The target is a bacterial WGR domain-containing protein.

Target sequence: MSPEPICLRFENVTPPHRKFYEVEVELSLFYPKRLVRRWGRIGARRPRSIRMVMSDPSELARQIGLIAQRRRQHGYQTVVEVRLPVIEASAA

Starting nanobody, numbered sequentially along the chain: QVQLVESGGGSVQAGGSLRLSCAASGTGFRFVEMGWFRQAPGKEREGVAALIVKSGITYYADSVKGRFTVSLDNAKNTVYLQMNSLKPEDTALYYCAAVARLPVAPGLYISEIYWGQGTQVTVSA

Computed backbone of the complex, before any changes:
Amino acid sequence: MSPEPICLRFENVTPPHRKFYEVEVELSLFYPKRLVRRWGRIGARRPRSIRMVMSDPSELARQIGLIAQRRRQHGYQTVVEVRLPVIEASAA
Amino acid sequence: QVQLVESGGGSVQAGGSLRLSCAASGTGFRFVEMGWFRQAPGKEREGVAALIVKSGITYYADSVKGRFTVSLDNAKNTVYLQMNSLKPEDTALYYCAAVARLPVAPGLYISEIYWGQGTQVTVSA
Repeated sequence: MSPEPICLRFENVTPPHRKFYEVEVELSLFYPKRLVRRWGRIGARRPRSIRMVMSDPSELARQIGLIAQRRRQHGYQTVVEVRLPVIEASAA
Repeated sequence: QVQLVESGGGSVQAGGSLRLSCAASGTGFRFVEMGWFRQAPGKEREGVAALIVKSGITYYADSVKGRFTVSLDNAKNTVYLQMNSLKPEDTALYYCAAVARLPVAPGLYISEIYWGQGTQVTVSA
């Protein structure tokens, strides 16, 4: 069973489209995790960006799944996928 | 490879002061948040203070507000914890922590948390 993704990039480059969509889990020491979403034309200087605070880990996984499903339905292909490794026990 | 090296721990009497330092080293990353945690024997690790590198926004645990100050020397990638009016309850192993952003593709980053090995602070009555 694979760990949850922490970073995904989707692209739709079927002409005339040249657009991207990114999802990233942003970690913090003192704030809850945030889901960062960015999208726009590939190469744009100021893509649109939204941060959503995630109070519940299961909501984070659900939102990433919904975004991925929606992007594939709209002609995007996944071009980058990064997942967290298994948690190290050495810090206990 | 990111490495965090703490220093400045030691023993002090109640009411005293100590200054902890944490030097962060390595290449190919950017620190976005740095801070301090502590763990007393038999207790869970707790957050003490943290700082957002870009904005300078700080966070403090209620138990240390007004006594502890977190600060950053961005040129040296070094975070400090100034601890004043120390109490026996502040006795703990103090850990530096940092959130780094690592490139995984052009223009695309992930966040990872790195921990130091800790420095002991002992406050006697």

All structures and binding effects described here come from computation, and none has been checked by experiment.

## Design 1: Four hydrophobic positions

Problem: What happens when the binder takes Ala50Val, Val99Tyr, Leu108Asn and Ile113Leu? On the target, Ala50 touches Phe30, Val99 touches Ser28 and Leu29, Leu108 touches Cys7, Glu22 and Val80, and Ile113 touches Leu27 and Leu29.

Solution: Predicted affinity decreases sharply, and the parent sequence stays. No reliable complex emerges. Crowding by tyrosine or the polarity of asparagine could be responsible, but the four mutations cannot be separated.

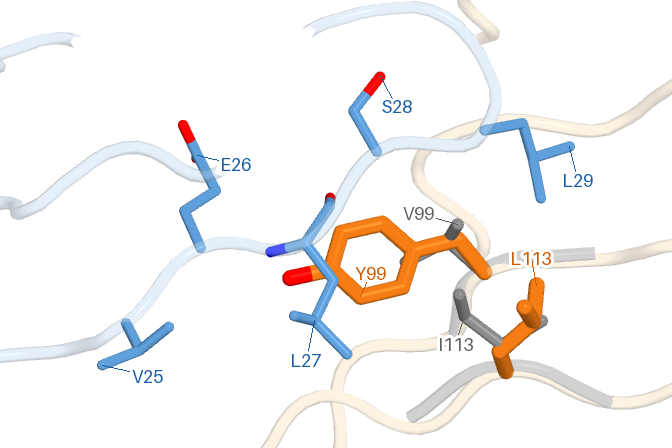
Val99Tyr and Ile113Leu, overlaid on the parent pose near target Leu27 to Leu29, with old side chains gray, new ones orange and target residues blue. The close-ups each come from a single predicted structure, whose polar contacts are dashed; only those that persist from model to model count as bonds in the text.

## Design 2: Positions 104 and 113

Problem: In the binder's CDR3, Val104 rests on target Val82, while Ile113 spans target Leu27 and Leu29. How do Val104Pro and Ile113Val fare?

Solution: Predicted binding is reduced, so neither is kept. Pro104 has no lasting contact, Val113 reaches only Leu27, and binder Ile110 leaves target Cys7. The lost hydrophobic packing probably explains the decline.

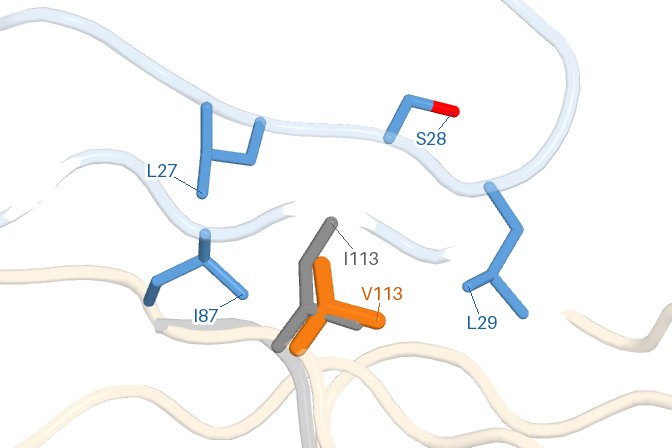
Ile113Val beside target Leu27, Ser28, Leu29 and Ile87.

## Design 3: An aromatic ring and a charge

Problem: Binder Tyr59, in CDR2, lies against target Phe30, and Glu112, in CDR3, only grazes target Leu27. What follows from Tyr59Ile with Glu112Lys?

Solution: Predicted affinity increases, and this becomes the parent sequence. Ile59 meets both Phe30 and Tyr31 of the target, while Lys112 remains peripheral. A branched hydrophobe may suit these rings, or the positive charge may suit the target's nearby glutamates. Neither mutation is tested alone.

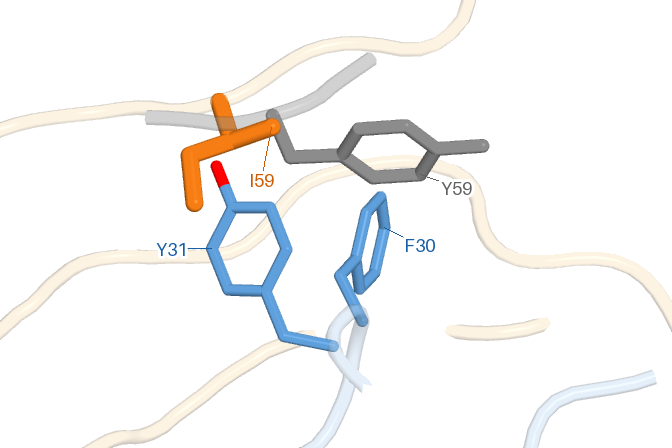
Tyr59Ile with target Phe30 and Tyr31.

## Design 4: Along CDR3

Problem: What do Ala98Tyr, Leu108Phe, Tyr109Phe and Ile110Gln do to the binder? On the target, Ala98 brushes Leu29, and Tyr109 brushes Cys7 and Glu24. Leu108 covers Cys7, Glu22 and Val80, while Ile110 covers Ile6, Cys7 and Val82.

Solution: The result is a predicted loss, and the parent sequence stands. Phe108 adds target Leu8 and Arg9, but Gln110 keeps only Ile6. Tyr98 has no stable contact, Phe109 stays marginal, and binder Val99 leaves target Ser28. The ring's wider reach does not secure a better fit, though no single cause is established.

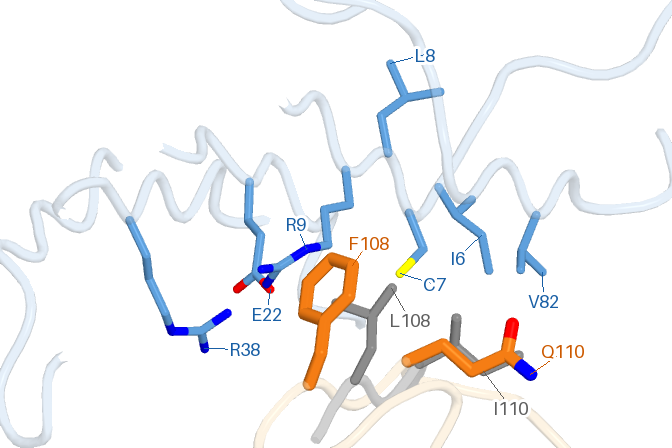
Leu108Phe and Ile110Gln among target Ile6 to Arg9, Glu22, Arg38 and Val82.

## Design 5: A glutamate in CDR1

Problem: Binder Glu33 sits against target Ser28 and Leu29, hydrogen bonding to Ser28 and to the Leu29 backbone. What does Glu33Ala do?

Solution: Predicted binding is greatly reduced, and Glu33 stays. Alanine still touches Leu29 but makes neither hydrogen bond, and binder Ala97 also loses Leu29. This single mutation suggests that the carboxylate anchors the target loop, a job a methyl group cannot do.

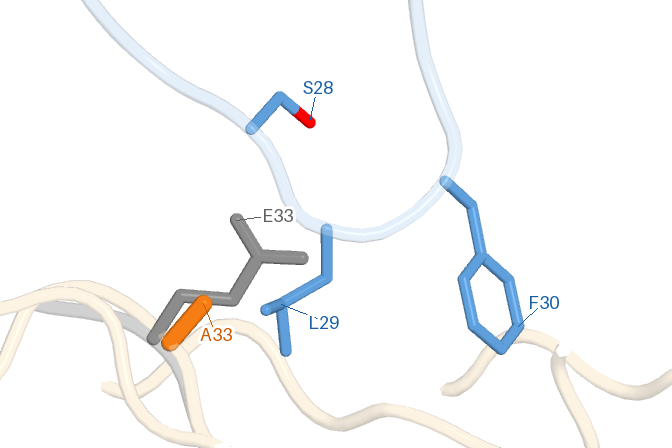
Glu33Ala next to target Ser28, Leu29 and Phe30.

## Design 6: Two stretches of CDR3

Problem: Binder Leu102 and Pro103 have no consistent partners. Ile110 contacts target Ile6, Cys7 and Val82, and Ser111 contacts target Leu27. How does the combination of Leu102Phe, Pro103Arg, Ile110Arg and Ser111Asn perform?

Solution: A large predicted loss rules it out, and no dependable binding pose is found. Arg110 may be ill suited to a nonpolar patch, or removing proline may loosen the loop.

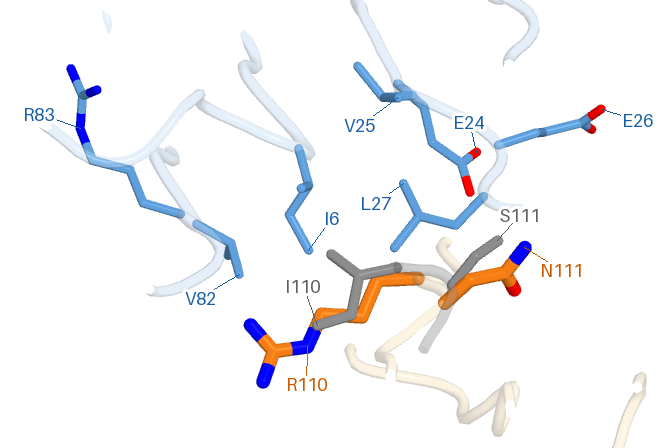
Ile110Arg and Ser111Asn near target Ile6, Glu24 to Leu27, Val82 and Arg83.

## Design 7: Position 98

Problem: Binder Ala98 scarcely reaches target Leu29. What is the effect of Ala98Val?

Solution: Predicted binding is essentially unchanged, and the parent sequence is retained. Val98 finds no regular partner, so its extra carbons probably lie outside the interface.

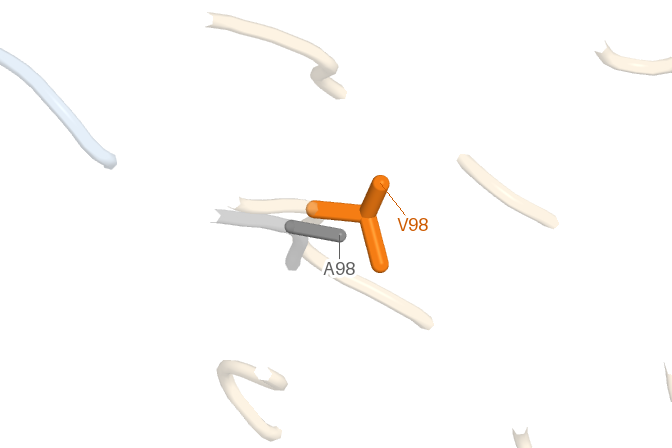
Ala98Val, with no target residue close enough to draw.

## Design 8: Position 111

Problem: Binder Ser111 touches target Leu27, just past the end of a strand. What changes with Ser111Tyr?

Solution: Predicted binding is improved, and Tyr111 joins the parent sequence. It lies against target Glu26 as well as Leu27. Binder Gly107 and Tyr109 gain backbone hydrogen bonds to target Arg38 and Glu24, respectively. Binder Leu108 now also meets Glu24, while binder Arg101 loses its salt bridge to it. The broad ring likely seats CDR3 against the strand well enough to repay that loss.

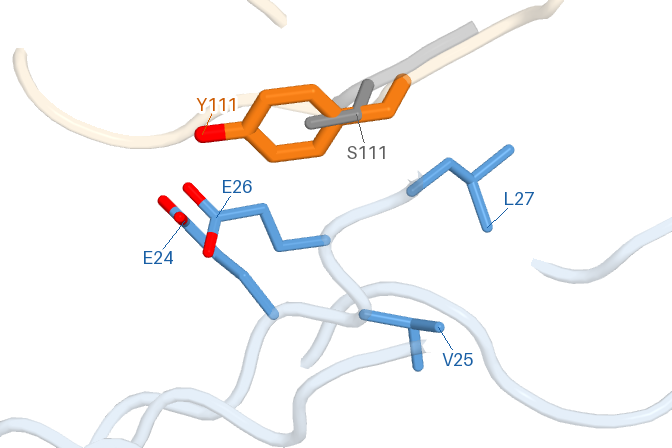
Ser111Tyr alongside target Glu24 to Leu27.

## Design 9: CDR2 and CDR3 together

Problem: What comes of Ile59Tyr, Val104Ile, Leu108Arg and Tyr111Gln in the binder? On the target, Ile59 currently touches Phe30, Val104 touches Val82, Leu108 touches Cys7, Glu22, Glu24 and Val80, and Tyr111 touches Glu26 and Leu27.

Solution: Predicted affinity falls steeply, and all four are dropped. Arg108 forms a salt bridge with target Glu22, but approaches the like charge of target Arg9. Tyr59 adds Tyr31, Ile104 adds Cys7, and Gln111 hydrogen bonds to the Leu27 backbone. However, binder Gly107 and Tyr109 lose their backbone bonds, and Ile110 leaves target Cys7. Repulsion and a less well seated loop may outweigh the additions.

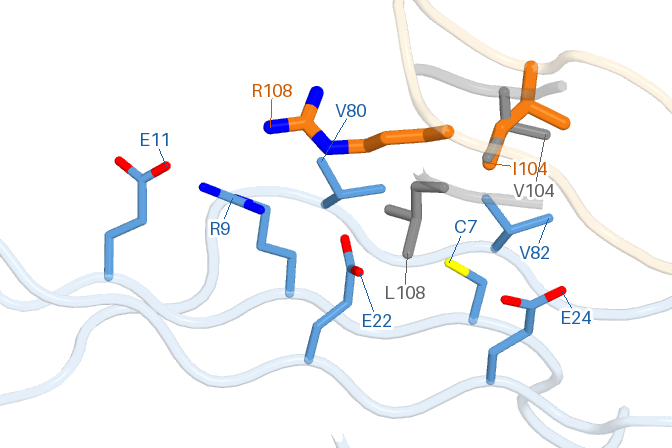
Leu108Arg and Val104Ile near target Cys7, Arg9, Glu22, Glu24, Val80 and Val82.

## Design 10: CDR1 and CDR3 together

Problem: Binder Val32 has no steady partner, Met34 and Ala98 skim target Leu29, and Ile110 covers target Ile6, Cys7 and Val82. What results from Val32Thr, Met34Leu, Ala98Gly and Ile110Ala?

Solution: There is a predicted gain, and all four enter the parent sequence. The first three positions remain at or beyond the interface edge. Ala110 touches only Ile6, while binder Val104 picks up target Cys7. A smaller residue at 110 may let the loop settle, but the contacts do not clearly explain the gain or identify its source.

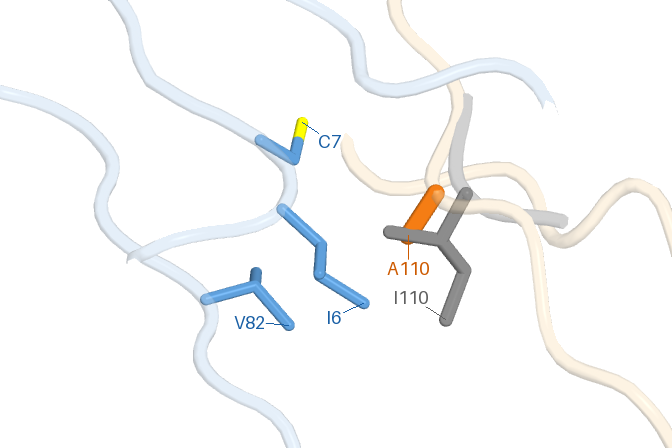
Ile110Ala with target Ile6, Cys7 and Val82.

## Design 11: Three alanines and a leucine

Problem: How does the binder respond to Ala50Met, Ala97Tyr, Leu108Glu and Ala110Ile? On the target, Ala50 meets Leu29 and Phe30, Ala97 meets Leu29, and Ala110 meets Ile6. Leu108 lies on Cys7, Glu22, Glu24 and Val80.

Solution: Predicted affinity decreases greatly, so the parent sequence remains. The binder docks differently, with Met50 on Phe30, Tyr97 on target Leu27, and neither Glu108 nor Ile110 engaged. Added bulk may crowd Leu29, and the two target glutamates may repel Glu108.

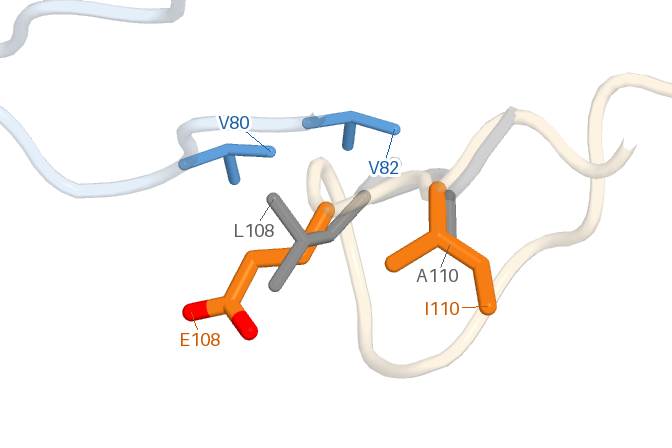
Leu108Glu and Ala110Ile near target Val80 and Val82, with the parent binder overlaid on the new pose.

## Design 12: All three CDRs

Problem: Binder Gly35 grazes target Leu29, Ile59 contacts target Phe30 and Tyr31, Val99 spans target Leu27 to Leu29, and Leu108 occupies its patch on the target strands. What happens with Gly35Phe, Ile59Thr, Val99Ala and Leu108Met?

Solution: The predicted loss is severe, and none is carried forward. The modelling yields no trustworthy complex. Phe35 may lack room, while Thr59 and Ala99 offer less nonpolar surface, but these remain guesses.

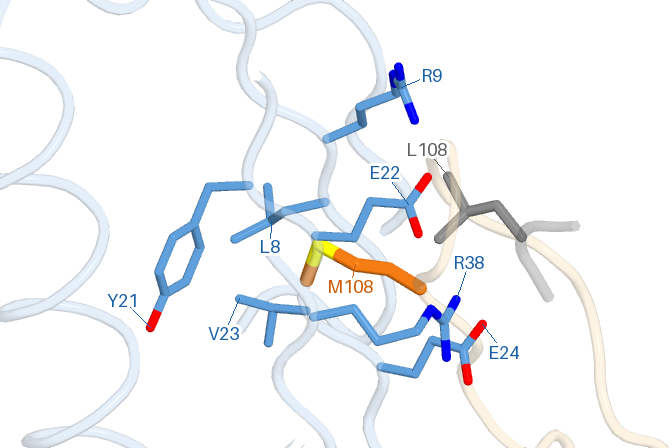
Leu108Met overlaid on the parent pose, near target Leu8, Arg9, Tyr21 to Glu24 and Arg38.

## Design 13: Positions 107 and 108

Problem: The backbone of binder Gly107 hydrogen bonds to target Arg38, and neighboring Leu108 nestles among target Cys7, Glu22, Glu24 and Val80. What do Gly107Ser and Leu108Pro bring?

Solution: Predicted binding is much reduced, with no credible pose, and the parent sequence is kept. Both mutations restrict backbone angles, so the loop may be unable to adopt its bound shape.

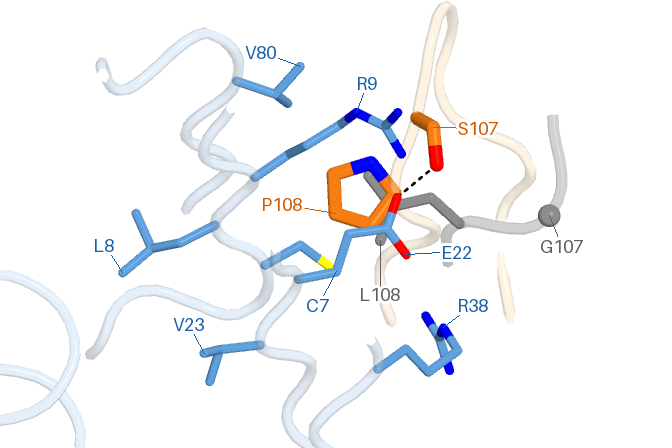
Leu108Pro and Gly107Ser near target Cys7 to Arg9, Glu22, Val23, Arg38 and Val80.

## Design 14: Arginine at 108

Problem: Binder Leu108 touches two acidic target residues, Glu22 and Glu24, besides Cys7 and Val80. How does Leu108Arg fare alone?

Solution: Predicted affinity drops markedly, and leucine stays. The pose shifts, leaving Arg108 without a stable partner. Binder Arg101 and Tyr111 bond to target Glu24, but Arg101 also nears the positive target Arg38. Binder Ile59, Val99 and Val104 each lose a contact. Despite its acids, the patch seems to favor a compact nonpolar side chain.

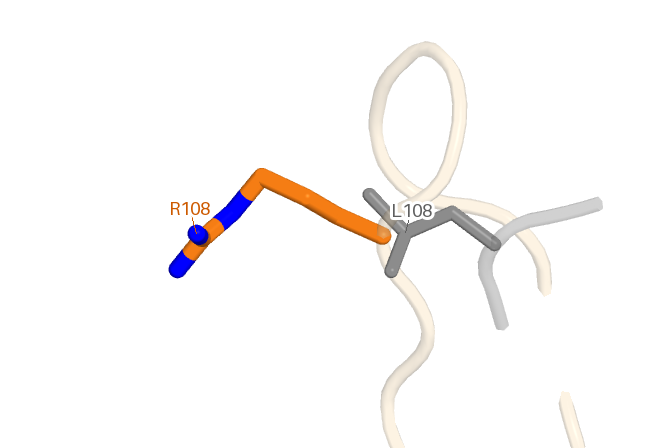
Leu108Arg, with the parent binder overlaid on the new pose and no target residue near enough to draw.

## Design 15: Phenylalanine at 108

Problem: What if binder Leu108, on target Cys7, Glu22, Glu24 and Val80, undergoes Leu108Phe alone?

Solution: This gives a large predicted loss and is not adopted. Phe108 contacts Cys7, Arg9 and Val80 on the target, leaving both glutamates. Binder Tyr111 gains contacts with target Glu24 and Glu26, but Gly107 and Tyr109 lose their backbone bonds, and Val104 loses Cys7. The ring probably displaces the loop, suggesting that shape matters as well as hydrophobicity.

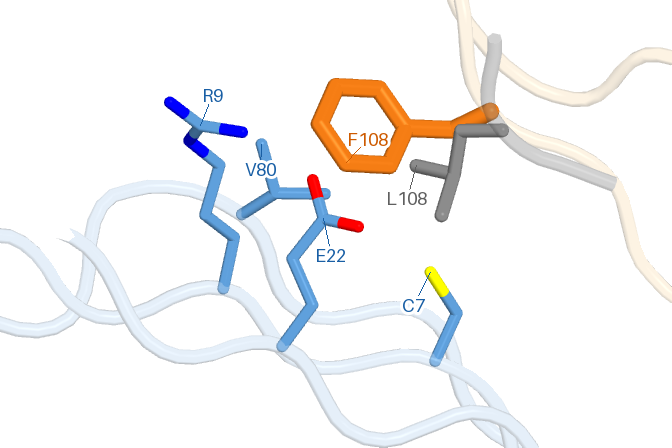
Leu108Phe near target Cys7, Arg9, Glu22 and Val80, with the parent binder overlaid on the new pose.

## Design 16: Position 99

Problem: Binder Val99 lies along target Leu27, Ser28 and Leu29. What difference does Val99Ile make?

Solution: Predicted affinity holds about level, and the parent sequence keeps valine. Ile99 touches the same three residues, while binder Ala97 loses Leu29 and Ile113 loses Leu27. The extra carbon appears to fit at the expense of its neighbors' packing.

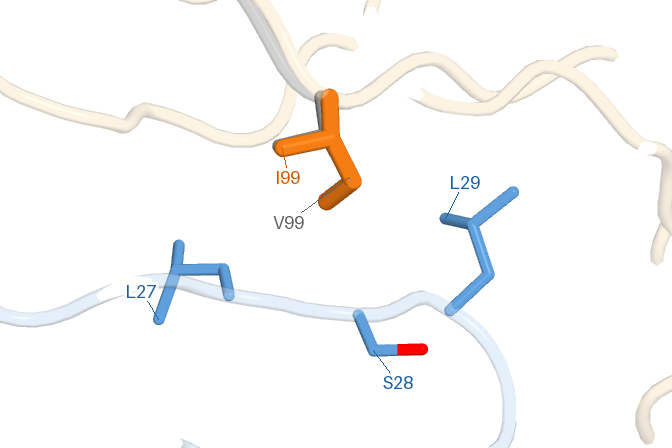
Val99Ile against target Leu27, Ser28 and Leu29.

## Design 17: Positions 97 and 111

Problem: Binder Ala97 touches target Leu29, and Tyr111 rests on target Glu26 and Leu27. What is the result of Ala97Arg with Tyr111Glu?

Solution: Predicted binding is sharply reduced, and both are discarded. No convincing pose is obtained. Arg97 may bury a bulky charge beside Leu29, and Glu111 may be repelled by Glu26.

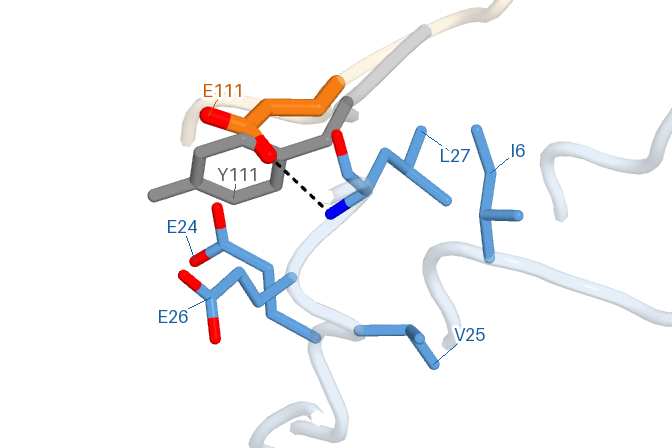
Tyr111Glu near target Ile6 and Glu24 to Leu27.

## What the target favors

Design 10 is the best overall, with a confidently modelled interface and a large predicted gain over the start. It carries Val32Thr, Met34Leu, Tyr59Ile, Ala98Gly, Ile110Ala, Ser111Tyr and Glu112Lys.

Final sequence: QVQLVESGGGSVQAGGSLRLSCAASGTGFRFTELGWFRQAPGKEREGVAALIVKSGITIYADSVKGRFTVSLDNAKNTVYLQMNSLKPEDTALYYCAGVARLPVAPGLYAYKIYWGQGTQVTVSA

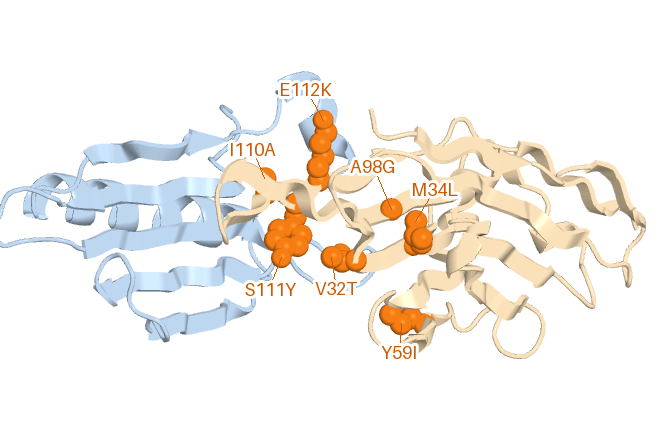
The final complex, with the target pale blue, the binder pale orange and mutated side chains as orange spheres.

The predictions favor a binder that grips two areas. At the target loop from Leu27 to Tyr31, binder Glu33 supplies hydrogen bonds, while Phe37, Ala50, Ile59, Ala97, Val99 and Ile113 provide nonpolar packing. Keep the carboxylate at 33 and a branched hydrophobe at 99. Small residues look safest at 50 and 97, although larger ones are tried only in combinations.

On the target strands, the predictions favor leucine at binder position 108, where both arginine and phenylalanine are costly on their own. Tyrosine is preferred at 111, along with a loop shape that lets the Gly107 and Tyr109 backbones bond to target Arg38 and Glu24. Binder Val104 covers target Cys7 and Val82, and alanine suffices at 110. Avoid removing the Glu33 bonds or adding charge or bulk at 108, and distrust new contacts that come at the price of those backbone bonds.